The target was a histidine kinase from Oscillospiraceae, possibly a single domain of it: MDTAIKDGDFQTNGSGLPVRISGAQELLQRVMFRLTVKKGSFFYDQQLGSRLYTLKGSYGNREALSETAMQMVREALKPMAEVTPLGVRAGMTGPDQLSLTVSLLADRKQMELEVLI

The starting binder was a 122-residue nanobody (VHH): QVQLQESGGGLVQAGGSLRLSCAASGNLFGVLATGWYRQAPGKEREFVAGILFTGKLYYADSVKGRFTISRDNAKNTVYLQMNSLKPEDTAVYYCAVHKLVSARIGAGKYYWGQGTQVTVSS

This is the structural model for those sequences.
Amino acid sequence: MDTAIKDGDFQTNGSGLPVRISGAQELLQRVMFRLTVKKGSFFYDQQLGSRLYTLKGSYGNREALSETAMQMVREALKPMAEVTPLGVRAGMTGPDQLSLTVSLLADRKQMELEVLI
Amino acid sequence: QVQLQESGGGLVQAGGSLRLSCAASGNLFGVLATGWYRQAPGKEREFVAGILFTGKLYYADSVKGRFTISRDNAKNTVYLQMNSLKPEDTAVYYCAVHKLVSARIGAGKYYWGQGTQVTVSS
Repeated sequence: MDTAIKDGDFQTNGSGLPVRISGAQELLQRVMFRLTVKKGSFFYDQQLGSRLYTLKGSYGNREALSETAMQMVREALKPMAEVTPLGVRAGMTGPDQLSLTVSLLADRKQMELEVLI
Repeated sequence: QVQLQESGGGLVQAGGSLRLSCAASGNLFGVLATGWYRQAPGKEREFVAGILFTGKLYYADSVKGRFTISRDNAKNTVYLQMNSLKPEDTAVYYCAVHKLVSARIGAGKYYWGQGTQVTVSS
């Protein structure tokens, strides 16, 4: 399991020195962009992003929330032929903060990303 | 934390050329776009040119055909080639990085360089 993104934060090299982006990290960046940018809000490309932001405040039925989130993830990642979304698990990481754990298959490897709303 | 170092500004006669450089360092994971902005005295800062994480290039209408943005990923440096300069191009030019600092929705942040003065005399 790739843990480059954990608890909604990026791993940094603690020295502040430049970090080269590898192939796996490059893929994770593109997925992260498409899930975390609010669809319609990016000046350069209005189709980039996801509708996941609309789920804020939707804490009731986690199974229904996970199914709705999965549909939004599929929509956002549709342009990326190299990844296949496998599922979304919803949880709470604090007061009024929704955590979505997105599982995906990329290059025959399973990986997970966390998105916070 | 992203640090940006600009260079290449100066005084040039109308019709001349300058090449600006912006070297980026620090945590460069999550950069959506890198670009150039400018601010003339008494005016709002305005977009000049940008390059997206996809490689797509954007230019303000006022500089199309005269300015070229490019990137050297090995050096983490973005360049602005400015040709056919006009007195109206006189401004402080800022390099900016638009970066997501976390996987929280809405976590975009701009990092700015110190700016470099470009003065175009007639």

In the starting model, CDR1 and CDR2 lay against a largely hydrophobic surface that included target F33, V37, F42, Y44 and L48. Binder framework residue F47 also met Y44, and CDR3 made backbone hydrogen bonds to target L116. Residues are numbered sequentially along each chain, not by an antibody scheme. All structures and outcomes were predicted by computation, and none was measured in a laboratory. Each design was made from, and compared with, the best one so far, called the parent sequence.

Design 1 combined L28P in CDR1 with I105V in CDR3. Binder L28 had grazed target Q29, while I105 had packed against target T36, K38, Y53 and V115 and hydrogen-bonded to the L116 backbone. The pair ranked better and became the parent sequence. P28 lightly touched target L17, V19, I21 and Q29, and V105 gave up only V115. Binder Y37 gained a hydrogen bond to target Y44. Proline may have stiffened CDR1, but neither substitution was tested alone.

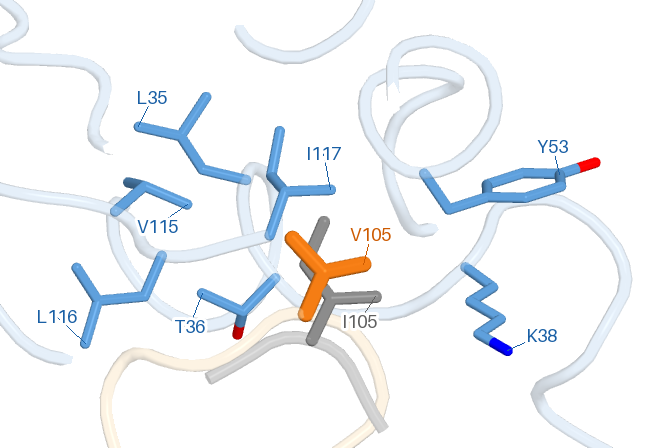
I105V near target T36, K38, Y53 and L116, with the old side chain gray, the new one orange and target residues blue. The close-ups each come from a single predicted structure, whose polar contacts are dashed; the description keeps to bonds found in a majority of the models.

Design 2 introduced K99N in CDR3, where the lysine had no consistent contact with the target. The calculation disfavored it, and no reliable binding pose emerged. The contacts did not explain this, although K99 may have supported the shape of its own loop.

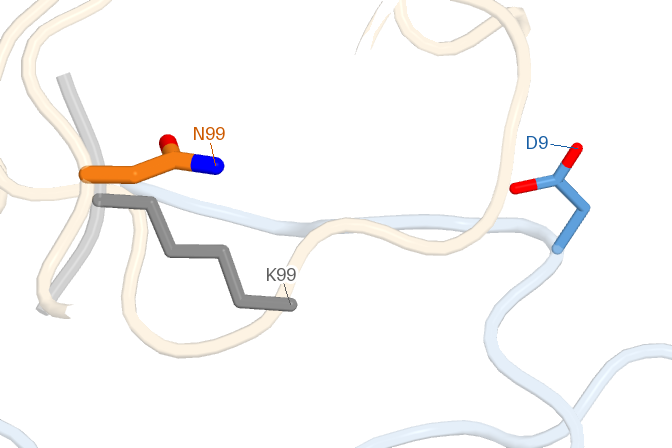
K99N, shown with target D9.

In design 3, G30F added an aromatic ring to a CDR1 position that had offered only a backbone hydrogen bond to target Q29. This was computed to be favorable and was carried forward. F30 kept the bond and packed against target L17, P18, Q29, M32 and F33, while its neighbor F29 lost some packing. The ring probably covered a nonpolar patch that glycine had left unfilled.

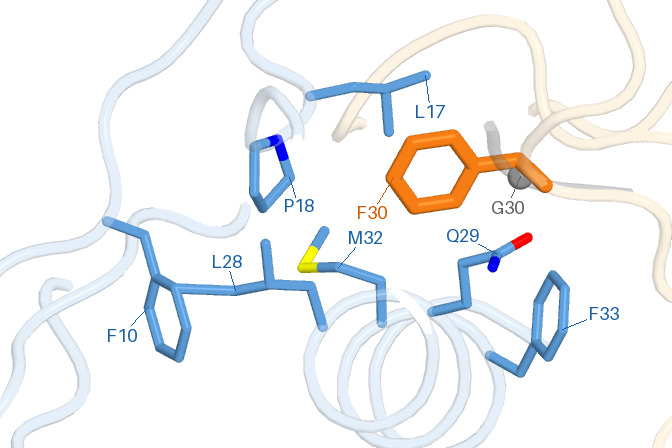
G30F among target L17, P18, Q29, M32 and F33.

Design 4 carried L32V, shortening a CDR1 side chain that had rested on target F33, V37 and F42. It ranked far worse. V32 reached only F33, and the bond between binder Y37 and target Y44 disappeared. Valine, which branches close to the backbone, was probably too short to span this hydrophobic surface.

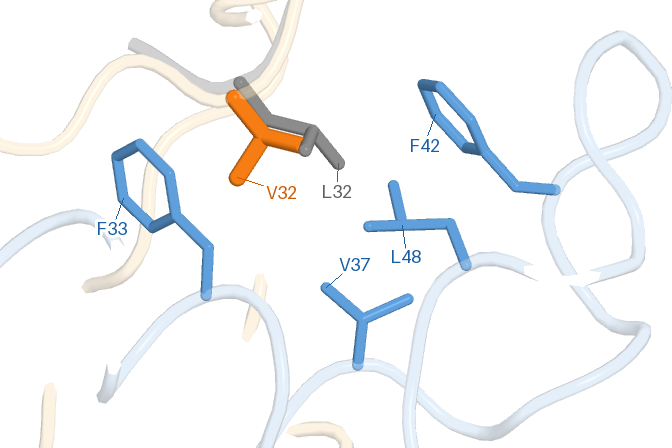
L32V beside target F33, V37 and F42.

The substitution in design 5 was V101L, at a CDR3 residue in light contact with target S15 and L17. The result was computed to be unfavorable. L101 brushed target F10 instead. Binder Y37 and Y58 lost their hydrogen bonds to target Y44, with Y58 bonding to D45, and binder L100 left target M32. The longer side chain may have disturbed the fit without adding useful packing.

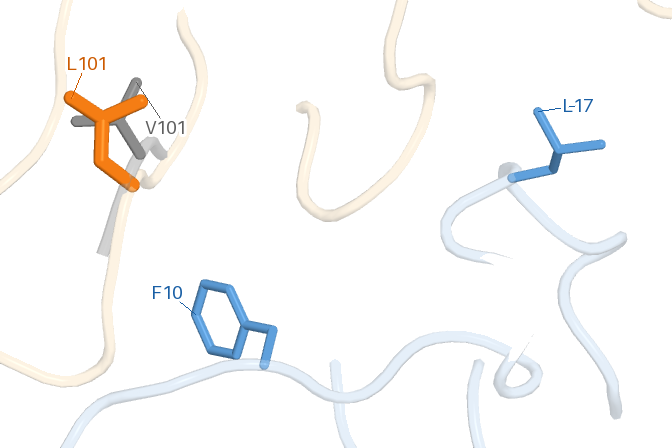
V101L near target F10 and L17.

Design 6 tested G106L in CDR3, where the glycine backbone had been hydrogen-bonded to that of target T36. It was strongly disfavored, and the model could not place the binder with confidence. Such close backbone pairing may have required the small size or conformational freedom of glycine.

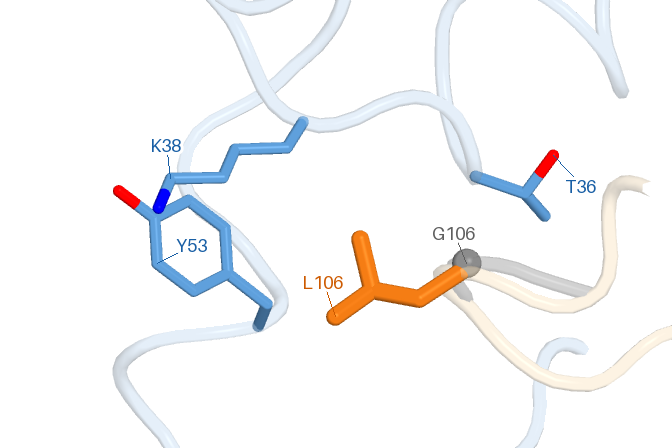
G106L with target T36, K38 and Y53.

Design 7 paired V31I in CDR1 with A103L in CDR3. V31 had only skimmed target Q29 and F33, whereas A103 had lain against target G16 and made backbone hydrogen bonds to S15 and L116. The combination ranked far worse. The binder shifted, I31 skimmed only F33, and L103 met target M32, retaining the L116 bond but not the one to S15. Crowding at position 103 was a plausible cause, though V31I could also have contributed.

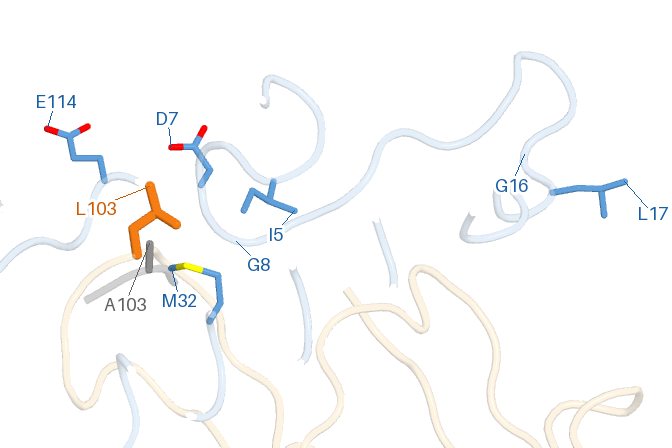
A103L near target G16, L17 and M32.

In design 8, L100P replaced a CDR3 leucine that had packed on target M32 and F33. The calculation strongly disfavored the change. P100 retained only F33, and the pose moved, breaking the bond from binder F30 to target Q29 and bringing binder R104 near the like-charged target K56. Proline probably both removed hydrophobic reach and distorted the loop.

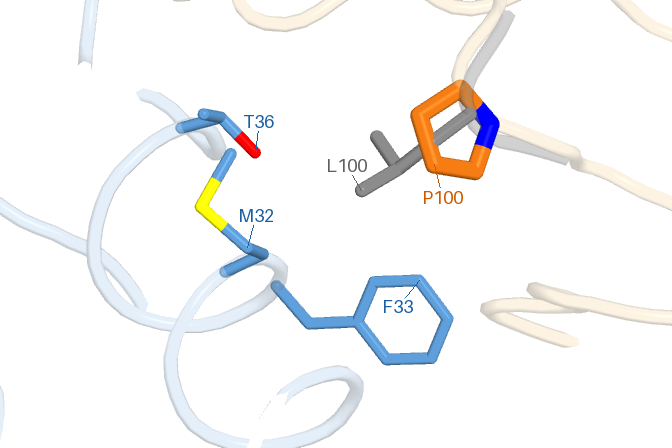
L100P beside target M32, F33 and T36.

Design 9 made two substitutions, A33S in CDR1 and S102N in CDR3. Binder A33 had lightly touched target F42, and S102 had done the same at target S15 and L17. Together they ranked worse. Neither new residue held a consistent contact. Losing these small touches may have mattered, but the effects could not be separated.

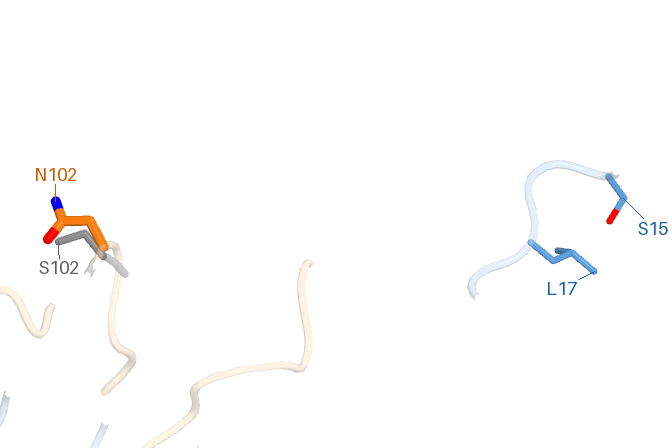
S102N near target S15 and L17.

Design 10 changed the same serine alone, with S102F, at its glancing contact with target S15 and L17. This was computed to be highly unfavorable. F102 packed on target G8, and binder F29 regained target F10, so the contacts gave no clear reason for the decline. Both replacements tried here were larger than serine, which tentatively suggested a need for a small residue.

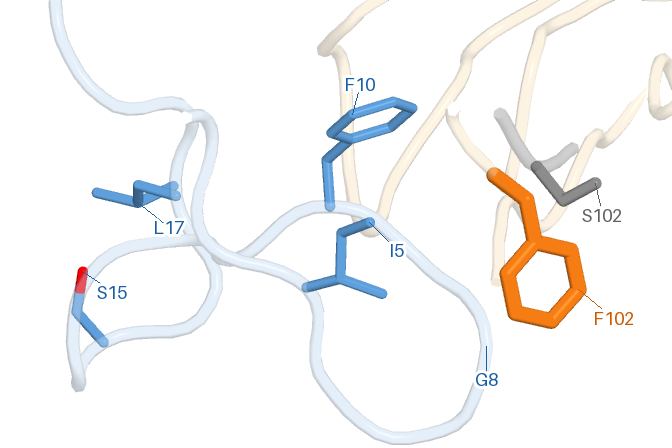
S102F among target G8, F10, S15 and L17.

Design 11 introduced G108F at a CDR3 glycine that had made no steady contact with the target. It ranked far better and became the parent sequence. F108 packed against target F33, T36 and V37. Binder L100 gained T36, and binder Y58 gained target F42 as binder L32 lost it. The hydrogen bonds from binder Y37 and Y58 to target Y44 were also lost. Burial of more nonpolar surface around target F33 apparently outweighed these losses.

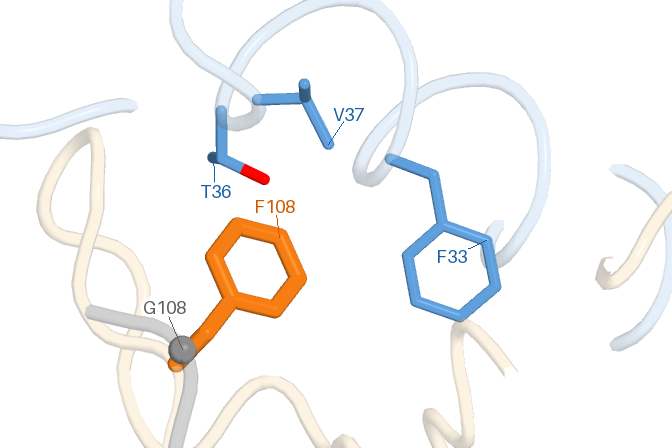
G108F with target F33, T36 and V37.

In design 12, F108K exchanged that ring, and its packing on target F33, T36 and V37, for a flexible, charged side chain. The design was strongly disfavored. K108 merely grazed target V37 and S41, and several neighboring contacts reverted to their earlier arrangement. With glycine and lysine both ranking well below phenylalanine, the position appeared to need hydrophobic bulk rather than length alone.

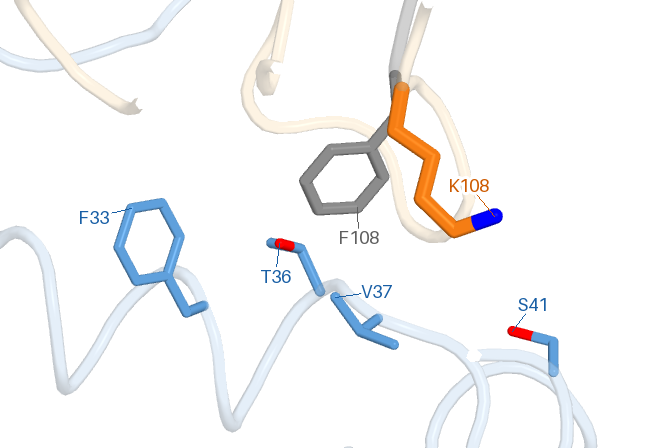
F108K near target F33, T36, V37 and S41.

Design 13 carried G106K, at the glycine paired with the backbone of target T36. It ranked worse, although K106 preserved the hydrogen bond and added packing on target K38 and Y53. Placing a positive charge beside K38 may have been costly. Since uncharged leucine had also been disfavored in an earlier parent sequence, a preference for glycine itself was the simpler inference.

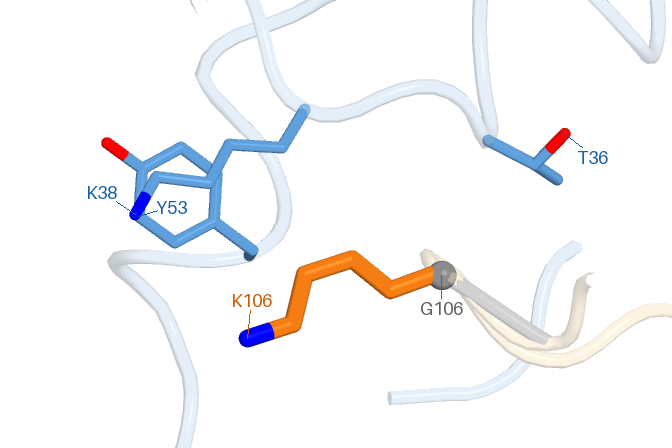
G106K alongside target T36, K38 and Y53.

Design 14 tested L32M at the leucine that now packed on target F33 and V37. The ranking was essentially unchanged, and the parent sequence was retained. M32 of the binder made the same contacts. Methionine probably supplied the nonpolar reach that valine had lacked.

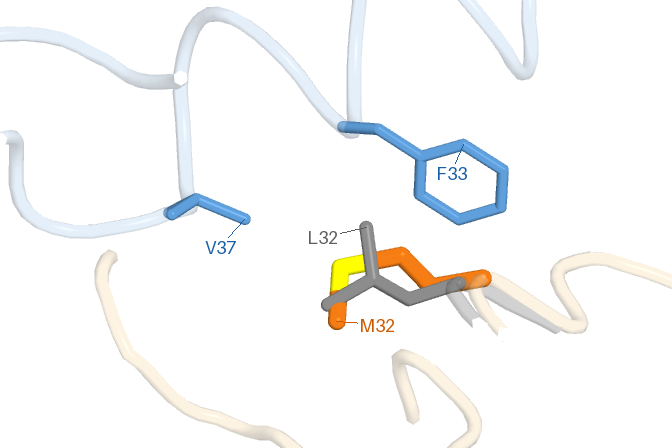
L32M beside target F33 and V37.

In design 15, Y58R replaced a CDR2 tyrosine lying against target F42 and Y44. The calculation found this unfavorable. R58 packed on Y44 and hydrogen-bonded to its backbone but did not contact F42, and binder L52 lost target L48. The added bond apparently did not make up for removing a ring from this aromatic patch.

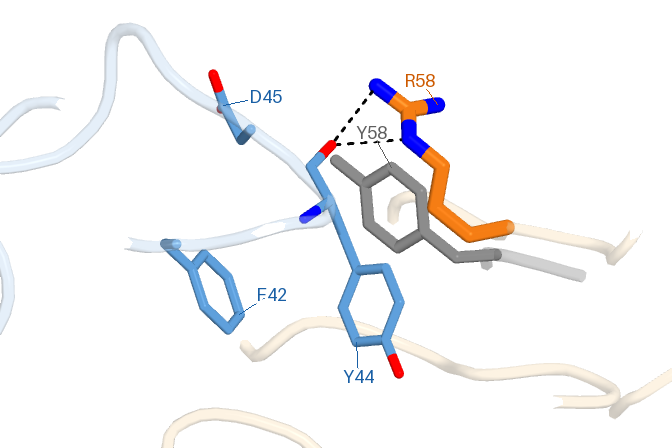
Y58R near target F42, Y44 and D45.

Design 16 added a hydroxyl group through F30Y, at the ring that contacted target L17, P18, Q29, M32 and F33. It ranked about level with the parent sequence and was not adopted. Y30 kept those contacts and formed a hydrogen bond to the P18 backbone, while binder L100 lost target M32. The ring seemed to provide the benefit, with the new bond perhaps only repaying the cost of taking the hydroxyl out of water.

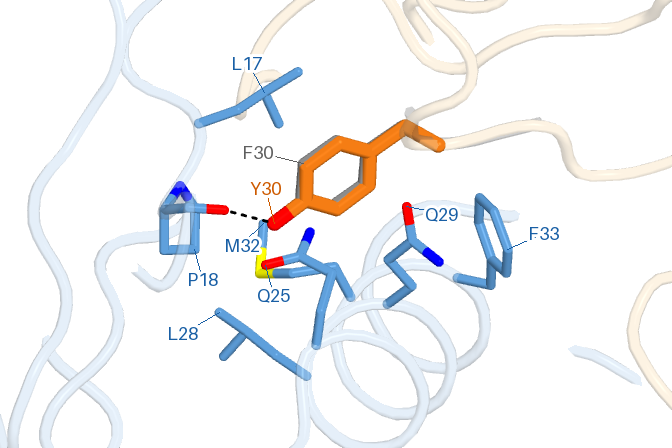
F30Y among target L17, P18, Q29, M32 and F33.

Design 17 combined T54Y in CDR2 with V105T in CDR3. T54 had barely reached target R34, while V105 had packed on target T36 and Y53 and bonded to the L116 backbone. The pair was computed to be highly unfavorable. In a shifted pose, Y54 hydrogen-bonded to target D45, and T105 had no stable contact. A polar residue at 105 may have loosened CDR3, or the bulky tyrosine may have displaced the binder.

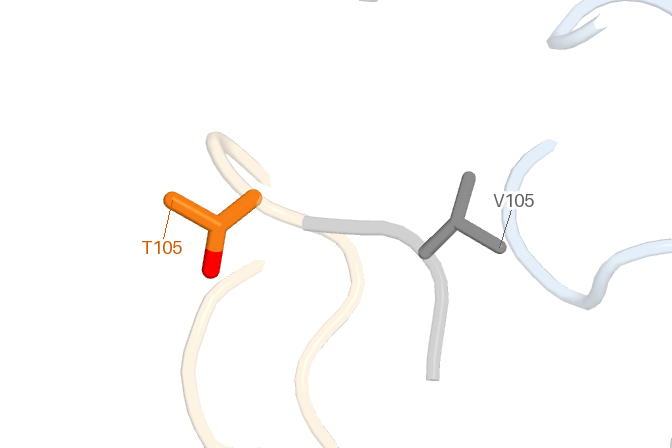
V105T, with the old binder laid onto the new pose and no target residue close enough to be drawn.

The best sequence overall was design 11, which carried L28P, G30F, I105V and G108F. It ranked far better than the starting nanobody and had a confidently predicted interface: QVQLQESGGGLVQAGGSLRLSCAASGNPFFVLATGWYRQAPGKEREFVAGILFTGKLYYADSVKGRFTISRDNAKNTVYLQMNSLKPEDTAVYYCAVHKLVSARVGAFKYYWGQGTQVTVSS

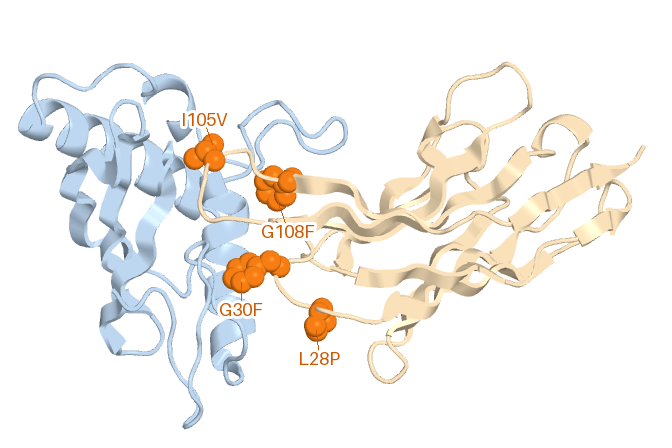
The whole final complex, with the target pale blue, the binder pale orange and side chains that differ from the start shown as orange spheres.

Overall, the predictions favored hydrophobic coverage of the surface around target F33. The clearest gains came from aromatic rings at binder position 30, where phenylalanine or tyrosine covered target L17, P18 and M32, and at position 108, where phenylalanine covered target F33, T36 and V37. Between these patches, the calculation preferred leucine or methionine at binder position 32 and leucine over proline at 100. Tyrosine at 58 suited target F42 and Y44 better than arginine did. Binder L52 and F53 also packed at the interface but were never varied.

In CDR3, the favored arrangement held backbone hydrogen bonds from binder A103 and V105 to target L116, and from G106 to target T36. The predictions supported glycine at 106, valine at 101 and serine at 102, as well as lysine at 99 despite its lack of steady target contact. Paired substitutions more tentatively supported a small residue at 103 and a nonpolar one at 105. The changes to avoid were added bulk in this closely fitted stretch, shortened hydrophobic side chains at 32 and 100, and charged replacements for the rings at 58 and 108. An extra side-chain hydrogen bond did not by itself earn a better predicted ranking.